# Designing a minibinder against Acinetobacter adhesin YadA

Target, adhesin YadA from Acinetobacter: MRGEAAAETTRVNQAIADGNTATLTSANTYTDSKAVETLSAANSYTNARVNQLNSRVDDVEKTAYRGIAIALAAQQAIPSIQPGQIAVFGGVGHYEGETAGAVGLVGALNDRTSLSAALGFAGGNEVGGRVGVAYVFGGK

Starting binder: SEKDEKMAEKIEEFEREIDEIGREQAKELSKLLKKAKTDEEKIRVFERMVEEAAEKMAAAMMKVMKELKEIQ

Co-folded model of the target and the binder:
Amino acid sequence: MRGEAAAETTRVNQAIADGNTATLTSANTYTDSKAVETLSAANSYTNARVNQLNSRVDDVEKTAYRGIAIALAAQQAIPSIQPGQIAVFGGVGHYEGETAGAVGLVGALNDRTSLSAALGFAGGNEVGGRVGVAYVFGGK
Amino acid sequence: SEKDEKMAEKIEEFEREIDEIGREQAKELSKLLKKAKTDEEKIRVFERMVEEAAEKMAAAMMKVMKELKEIQ
Repeated sequence: MRGEAAAETTRVNQAIADGNTATLTSANTYTDSKAVETLSAANSYTNARVNQLNSRVDDVEKTAYRGIAIALAAQQAIPSIQPGQIAVFGGVGHYEGETAGAVGLVGALNDRTSLSAALGFAGGNEVGGRVGVAYVFGGK
Repeated sequence: SEKDEKMAEKIEEFEREIDEIGREQAKELSKLLKKAKTDEEKIRVFERMVEEAAEKMAAAMMKVMKELKEIQ
């Protein structure tokens, strides 16, 4: 009887230890699996966001280059004109592989006052323009 | 003064006309460049857009200069 009671206690204690080990192993396996899944999802999300950001940076860079090309296309020497005349000029600008077209004009309102306008455009639906008034001081 | 205000209104109208021409030309440029396949075709598209913009802008300038002359 005493030997049977001691053997029973040993069997129960071993079953408890085996159960605890199995539970801990299962919990660790589950935790590791969820950690891998979470990391994989986070990496996928991060990569998608980085790709989106890189695409936006590329678009901004092209827009900036086109803006510079517009500014280059719009620069020309303005001819001397008489009151009532209009001078029209055009150009094409290039910068870092981007191209733009521009048109400028100036109208002499009188011998001292002129009105000007310029318009530039590029292939990504970019547009820029100005209107200005100038007055000449001095001279005859 | 009332003359200064009238002149400012005409210049603002001119500016809006220039802006509208620009938006129209940029849209057409973008559309035509998508169809162009060679660098030669792309150059011709830019030349066309510059010429068309010049014609429209010159017409707008002639109009505003006449209107400003009438105000003095």

All structures here are computer models, and every binding outcome is a prediction drawn from them rather than a measurement.

## Helix 2 and the surface around target Ile86

Mutant 1 is K27L+V64F+M65Y. Binder Met65 lies against target Gly84, Ile86, Gly107 and Leu109, while Lys27 only grazes target Asn125 and Val64 grazes target Leu115. Predicted binding falls far below that of the running best, the starting design. No reliable complex emerges, so the cause is uncertain, though two neighboring aromatic rings may be hard to accommodate.

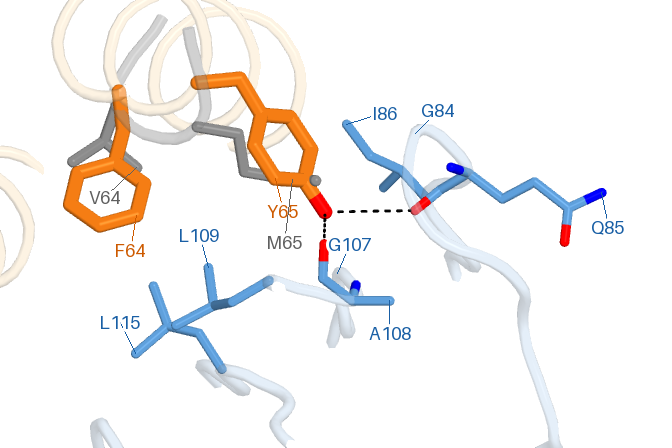
M65Y and V64F near target Ile86, Leu109 and Leu115, with old side chains gray, new ones orange and target residues blue. Dashes in these pictures mark polar contacts in a single prediction; some don't hold up in repeat predictions, and the text doesn't count them.

Mutant 2, K27H+M61I+M65L, changes Lys27 and Met65 along with binder Met61, which rests on target Ile86, Leu105, Gly107, Leu115 and Ser116. With these substitutions, the binder is expected to bind much worse. His27 makes a backbone hydrogen bond to target Asn125, but Ile61 loses target Gly107 and Ser116, and Leu65 loses target Gly84 and Ile86, though each finds another neighbor. Branched side chains probably follow this surface less well than long, flexible methionines.

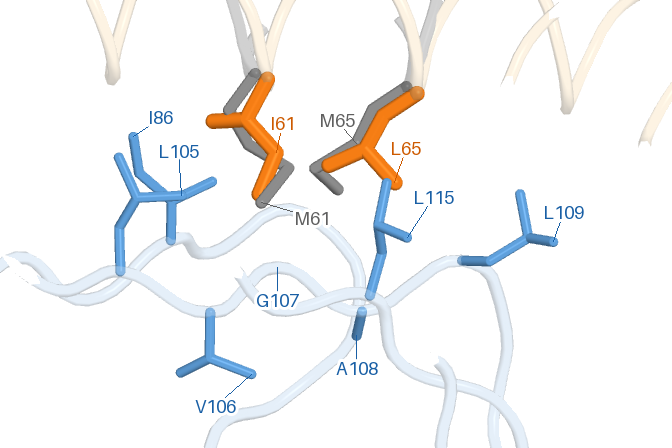
M61I and M65L with target Ile86, Leu105, Gly107 and Leu109.

## Helix 1, the target's strands and the Gly123 loop

In mutant 3, F14Y+L29R+A58I, binder Phe14 starts on target Leu115, Ala117 and Val131, and Leu29 on target Phe121, Ala122 and Gly123. Binder Ala58 skims target Ile86, Val88 and Leu105. Introducing the set lowers predicted binding sharply. Tyr14 loses target Leu115, Ile58 meets target Val88 and Leu105, and Arg29 hydrogen-bonds to the target backbone at Ala122, Gly124 and Glu126. Those bonds may not repay the cost of moving polar groups out of water.

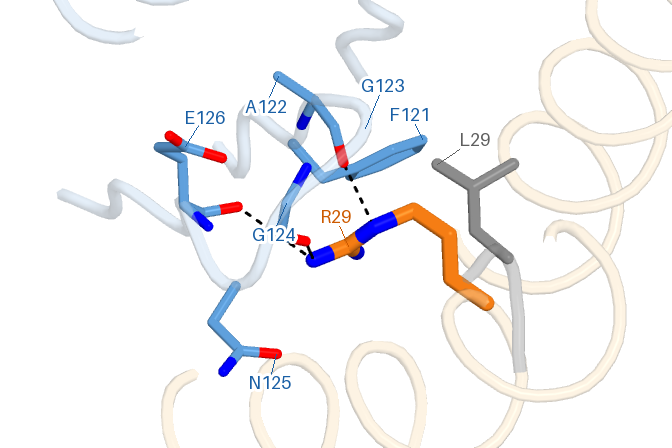
L29R with target Phe121, Ala122, Gly124 and Glu126.

Mutant 4, F14Y+L29S+A53E, alters the same Phe14 and Leu29 plus binder Ala53, which sits on target Phe121. Here computed binding worsens greatly. The model finds no convincing placement for the binder. Plausibly, a serine and a charged glutamate make poor cover for the target's nonpolar Phe121 ring.

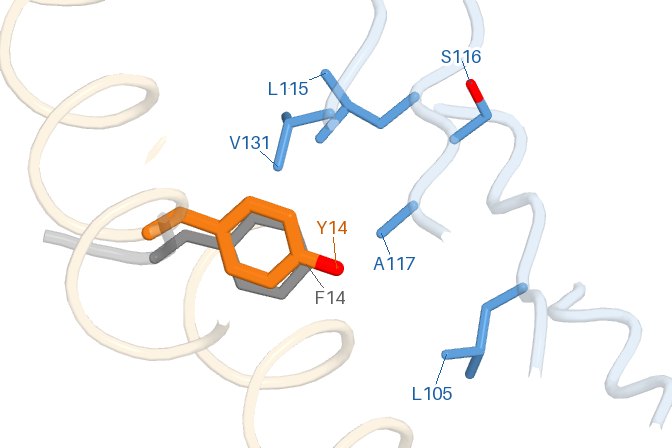
F14Y with target Leu115, Ala117 and Val131.

Mutant 5 is R23F+A26Q+L68E. Binder Arg23 brushes target Val127, Ala26 touches target Asn125, and Leu68 leans on target Leu109. This variant loses predicted affinity. Phe23 finds no lasting partner, while Gln26 reaches target Val127 and hydrogen-bonds to the target backbone at Ala122 and Gly124. Glu68 bonds to target Asn110 but puts a charge beside target Leu109, which may outweigh the gains.

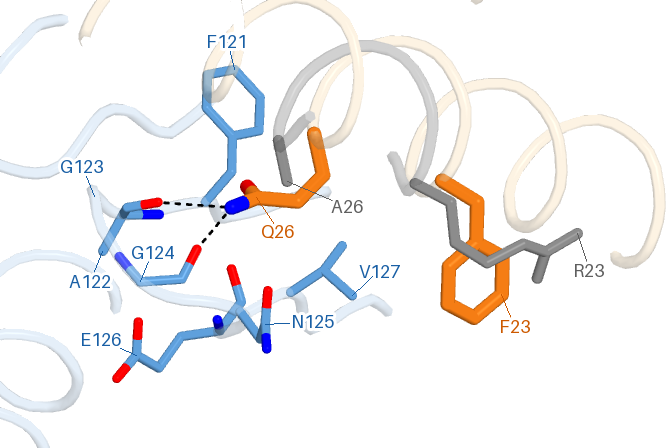
A26Q and R23F with target Ala122, Gly124, Asn125 and Val127.

## The nonpolar strip along both helices

Mutant 6, I11E+L29M+M65I, revisits binder Leu29 and Met65 and changes Ile11, which lightly touches target Val131 and Val133. Modeled binding is far down against the running best. Glu11 only grazes target Val133, Met29 keeps just target Phe121, and Ile65 loses target Gly84 and Ile86. Thinner packing at several sites is the likely cause.

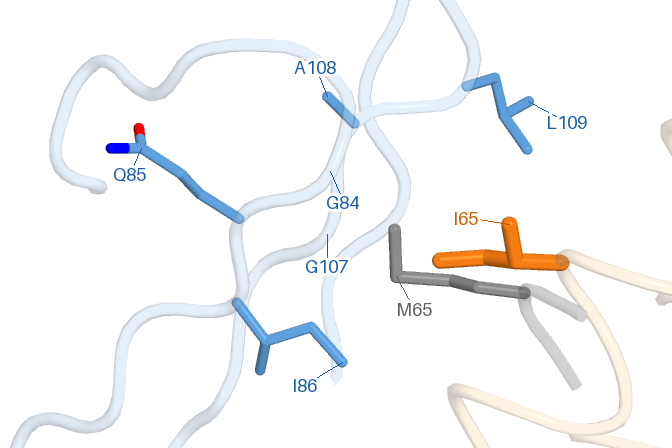
M65I with target Gly84, Ile86, Gly107 and Leu109.

Mutant 7, F14Y+E15D+M65R, replaces binder Phe14 and Glu15, both on target Val131, and Met65, between target Ile86 and Leu109. If these substitutions are made, the binder is predicted to bind far worse. No trustworthy pose results. Arginine has methionine's reach, but its charge probably suits this nonpolar patch badly.

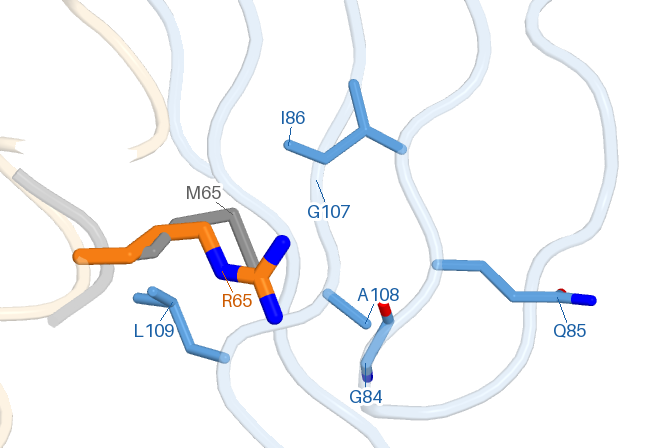
M65R with target Ile86, Gly107 and Leu109.

Mutant 8 is F14M+S30K+V64I. Binder Phe14 covers target Leu115, Ala117 and Val131, Ser30 hydrogen-bonds to the backbone of target Gly123, and Val64 grazes target Leu115. Introducing them leaves predicted binding about intact. Met14 keeps only target Val131, Lys30 lacks the hydrogen bond, and Ile64 stays marginal. Binder Ile11 and Ile18 add packing on target Val131, Val133 and Leu119, perhaps compensating. The running best is unchanged.

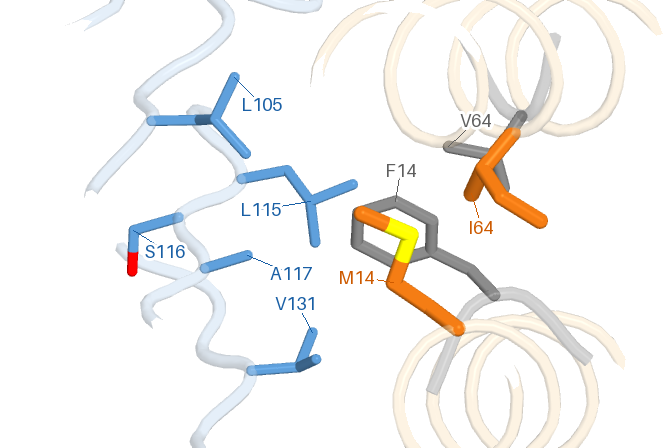
F14M and V64I with target Leu115, Ala117 and Val131.

Mutant 9, S30A+M61Y+L68M, changes binder Ser30 at target Gly123, Met61 amid target Ile86, Leu105 and Leu115, and Leu68 on target Leu109. Expected binding worsens severely, and the complex cannot be modeled with confidence. Since mutant 8 tolerates losing the serine's bond, suspicion falls more on Tyr61, a rigid ring in an enclosed site.

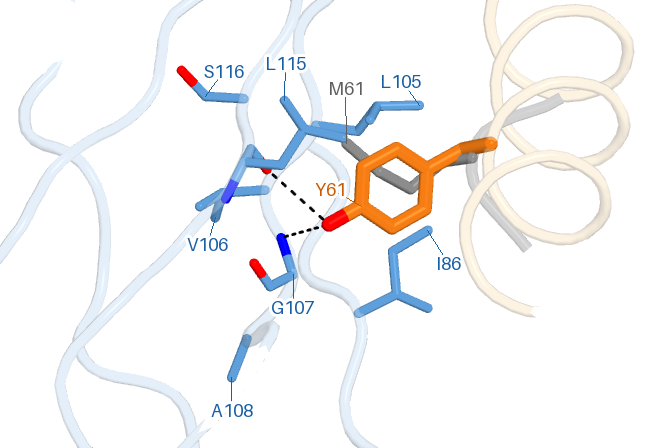
M61Y with target Ile86, Leu105, Gly107 and Leu115.

## The target's strands around Val103 and Phe121

Mutant 10 is F14L+F46Y+M57Q. Besides binder Phe14, it alters Phe46, on target Thr99 and Ala100, and Met57, which spans target Val103, Leu105 and Ala117 through Leu119. The variant loses computed affinity. Tyr46 adds a hydrogen bond to the backbone of target Thr99, but Leu14 loses target Ala117, and Gln57 loses target Ala117 and Ala118. A polar amide in the nonpolar center is a likely liability.

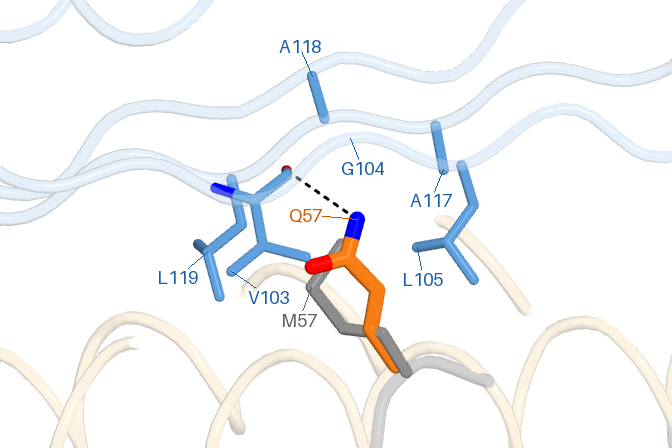
M57Q with target Val103, Leu105, Ala117 and Leu119.

Mutant 11, E20R+F46Y+E51A, again changes binder Phe46 at target Thr99 and Ala100, now with two glutamates that have no persistent target contact. Predicted binding is up against the running best. Tyr46 keeps the ring's packing and bonds to the backbone of target Thr99, and binder Lys27 gains a backbone hydrogen bond to target Asn125. Arg20 and Ala51 remain off the interface. The hydroxyl may help, but so may reduced negative charge or a steadier helix. All three substitutions carry forward in the new running best.

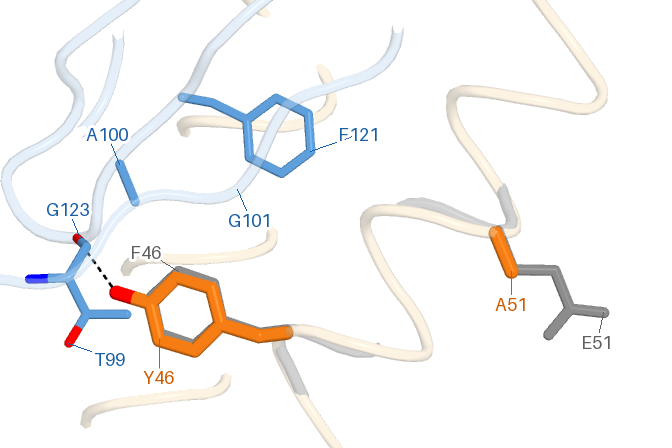
F46Y and E51A with target Thr99, Ala100 and Phe121.

Mutant 12, F14W+L29A+L68I, replaces binder Phe14 on target Leu115, Ala117 and Val131, Leu29 on target Phe121 through Gly123, and Leu68 on target Leu109. So changed, the binder is expected to bind worse. Trp14 adds target Ser116 and Ile68 holds target Leu109, but Ala29 hardly reaches target Phe121, and binder Val50 and Ala53 lose that ring too. Uncovering it probably accounts for some of the decline.

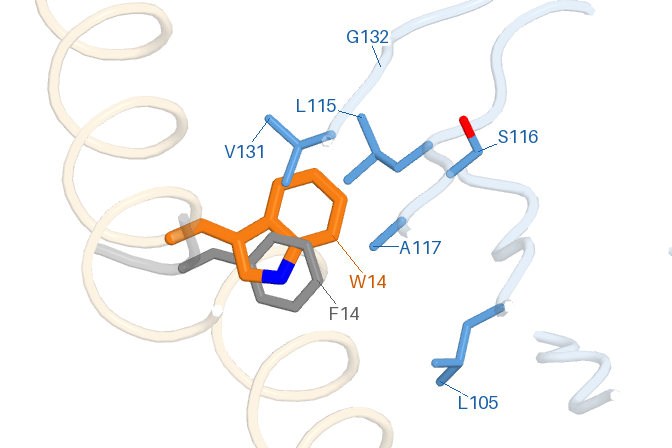
F14W with target Leu115, Ser116, Ala117 and Val131.

Mutant 13 is E2N+A26Q+V50L. Binder Glu2 has no regular partner, Ala26 touches target Asn125, and Val50 lies on target Gly101, Val103 and Phe121. Introducing these raises predicted binding. Gln26 packs against target Phe121, Asn125 and Val127 and hydrogen-bonds to the backbone of target Gly124. Leu50 meets target Ala102, Val103 and Phe121, while Asn2 stays clear. Binder Tyr46 now bonds to the backbone of target Gly123, although Lys27 loses its bond and Leu29 keeps only target Phe121.

Fuller enclosure of that ring is a plausible explanation. A26Q also appears in the poorer mutant 5, so its companions evidently matter. The whole set carries forward as the running best.

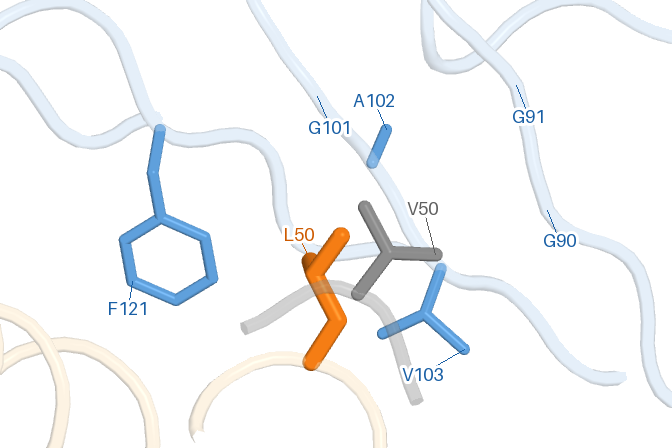
V50L with target Ala102, Val103 and Phe121.

## The rim beside target Gly123 and Gly124

In mutant 14, Q25G+Y46L+E52D, binder Gln25 starts on target Phe121, Tyr46 bonds to target Gly123, and Glu52 has no stable contact. Modeled binding holds, and the running best stays. Gly25 scarcely touches the ring, and neither Leu46 nor Asp52 engages the target. The tyrosine's hydrogen bond therefore seems dispensable in this background.

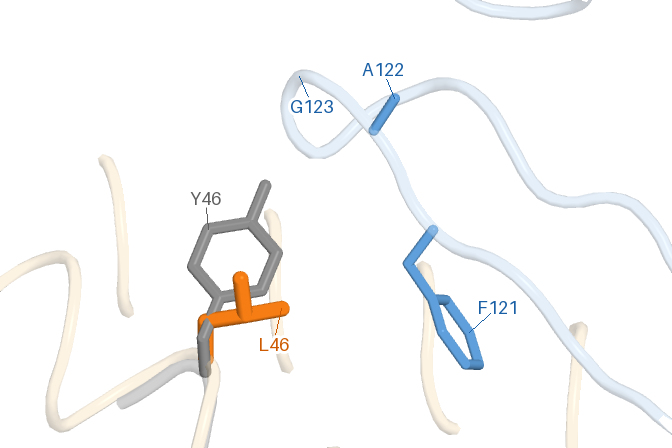
Y46L with target Phe121, Ala122 and Gly123.

Mutant 15, Q25G+S30N+E70A, changes binder Gln25 again, with Ser30, now only brushing target Gly124 and Asn125, and Glu70, off the interface. This variant keeps its predicted affinity and is not carried forward. Asn30 settles against target Gly124, Gly25 largely releases target Phe121, and Ala70 makes no lasting contact. These rim contacts appear to matter little.

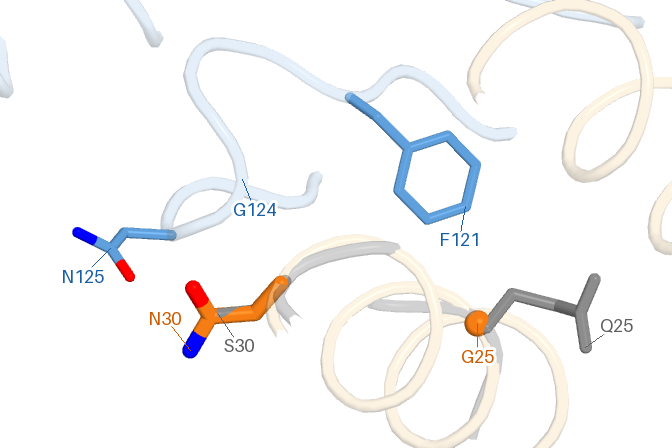
S30N and Q25G with target Phe121, Gly124 and Asn125.

Mutant 16 is E15A+S30N+M49V. Binder Glu15 touches target Val131, Ser30 skims the target's loop, and Met49 by now has no consistent partner. Computed binding is flat against the running best, which is retained. Ala15 still meets target Val131, Asn30 again meets target Gly124, and Val49 stays out of contact. Position 15 apparently needs no charge.

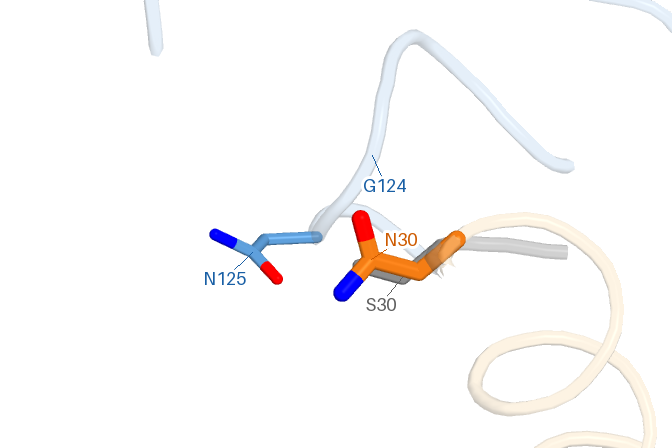
S30N with target Gly124 and Asn125.

## The strands around target Ala117 and Leu119

Mutant 17 is I18L+Q26N+M57Y. Binder Ile18 lies on target Ala117, Leu119 and Val131, Gln26 bonds to target Gly124, and Met57 covers target Leu105 and Ala117 through Leu119. If all three are replaced, the binder is predicted to bind much worse. No dependable pose is found. Tyrosine may crowd the center, and the shorter asparagine may miss the loop.

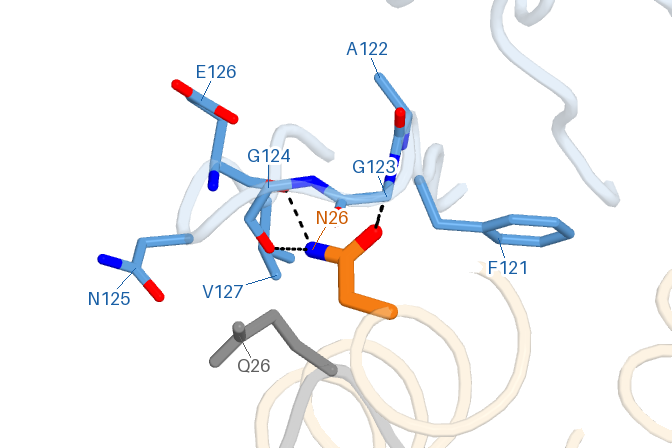
Q26N with target Phe121, Gly124, Asn125 and Val127.

Mutant 18, I18Y+Q26T+M65L, changes the same Ile18 and Gln26, plus binder Met65 on target Gly84, Ile86, Gly107 and Leu109. Introducing them lowers expected binding steeply. Without a credible complex the cause stays open, but bulk at 18 and lost reach at 26 and 65 are candidates.

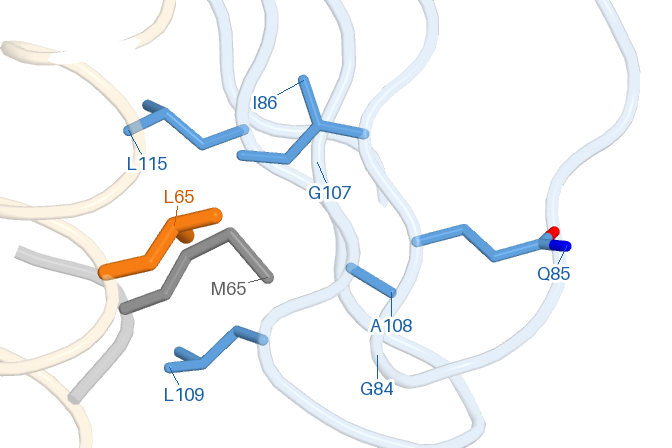
M65L with target Gly84, Ile86, Gly107 and Leu109.

## What this target wants from a binder

The best design overall is mutant 13, which carries E2N+E20R+A26Q+F46Y+V50L+E51A. It has a confidently modeled interface and is predicted to bind better than the start.

Its sequence: SNKDEKMAEKIEEFEREIDRIGREQQKELSKLLKKAKTDEEKIRVYERMLAEAAEKMAAAMMKVMKELKEIQ

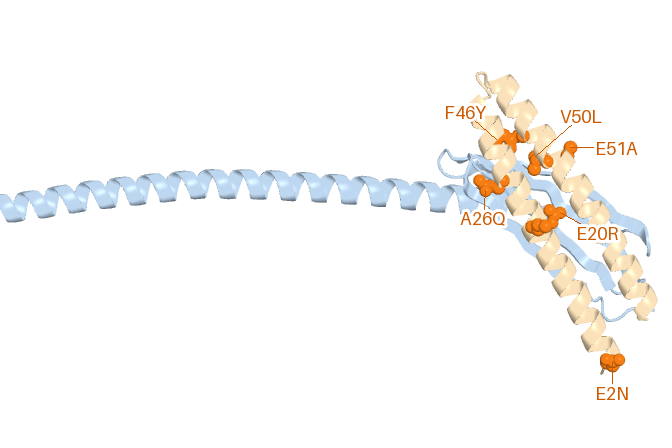
The whole final complex, with the target pale blue, the binder pale orange and side chains that differ from the start as orange spheres.

The predictions favor flexible, nonpolar side chains lying across the target's strands. Binder Met57, Met61 and Met65 cover the stretch from target Leu119 through Leu105 to Ile86, and Leu68 rests on target Leu109. Every mutant replacing one of these methionines fares worse, though none changes it alone. On helix 1, the models favor Ile18 and a nonpolar residue at 14, phenylalanine or possibly methionine, against the patch around target Val131.

Around target Phe121, the favored arrangement is binder Leu29 and Leu50, with Gln26 long enough to bond to the loop backbone. Binder positions 15, 25, 30, 46 and 49 appear more forgiving. The predictions argue against charges or polar groups in the nonpolar strip, aromatic or branched replacements for the methionines, and trading packing for extra hydrogen bonds.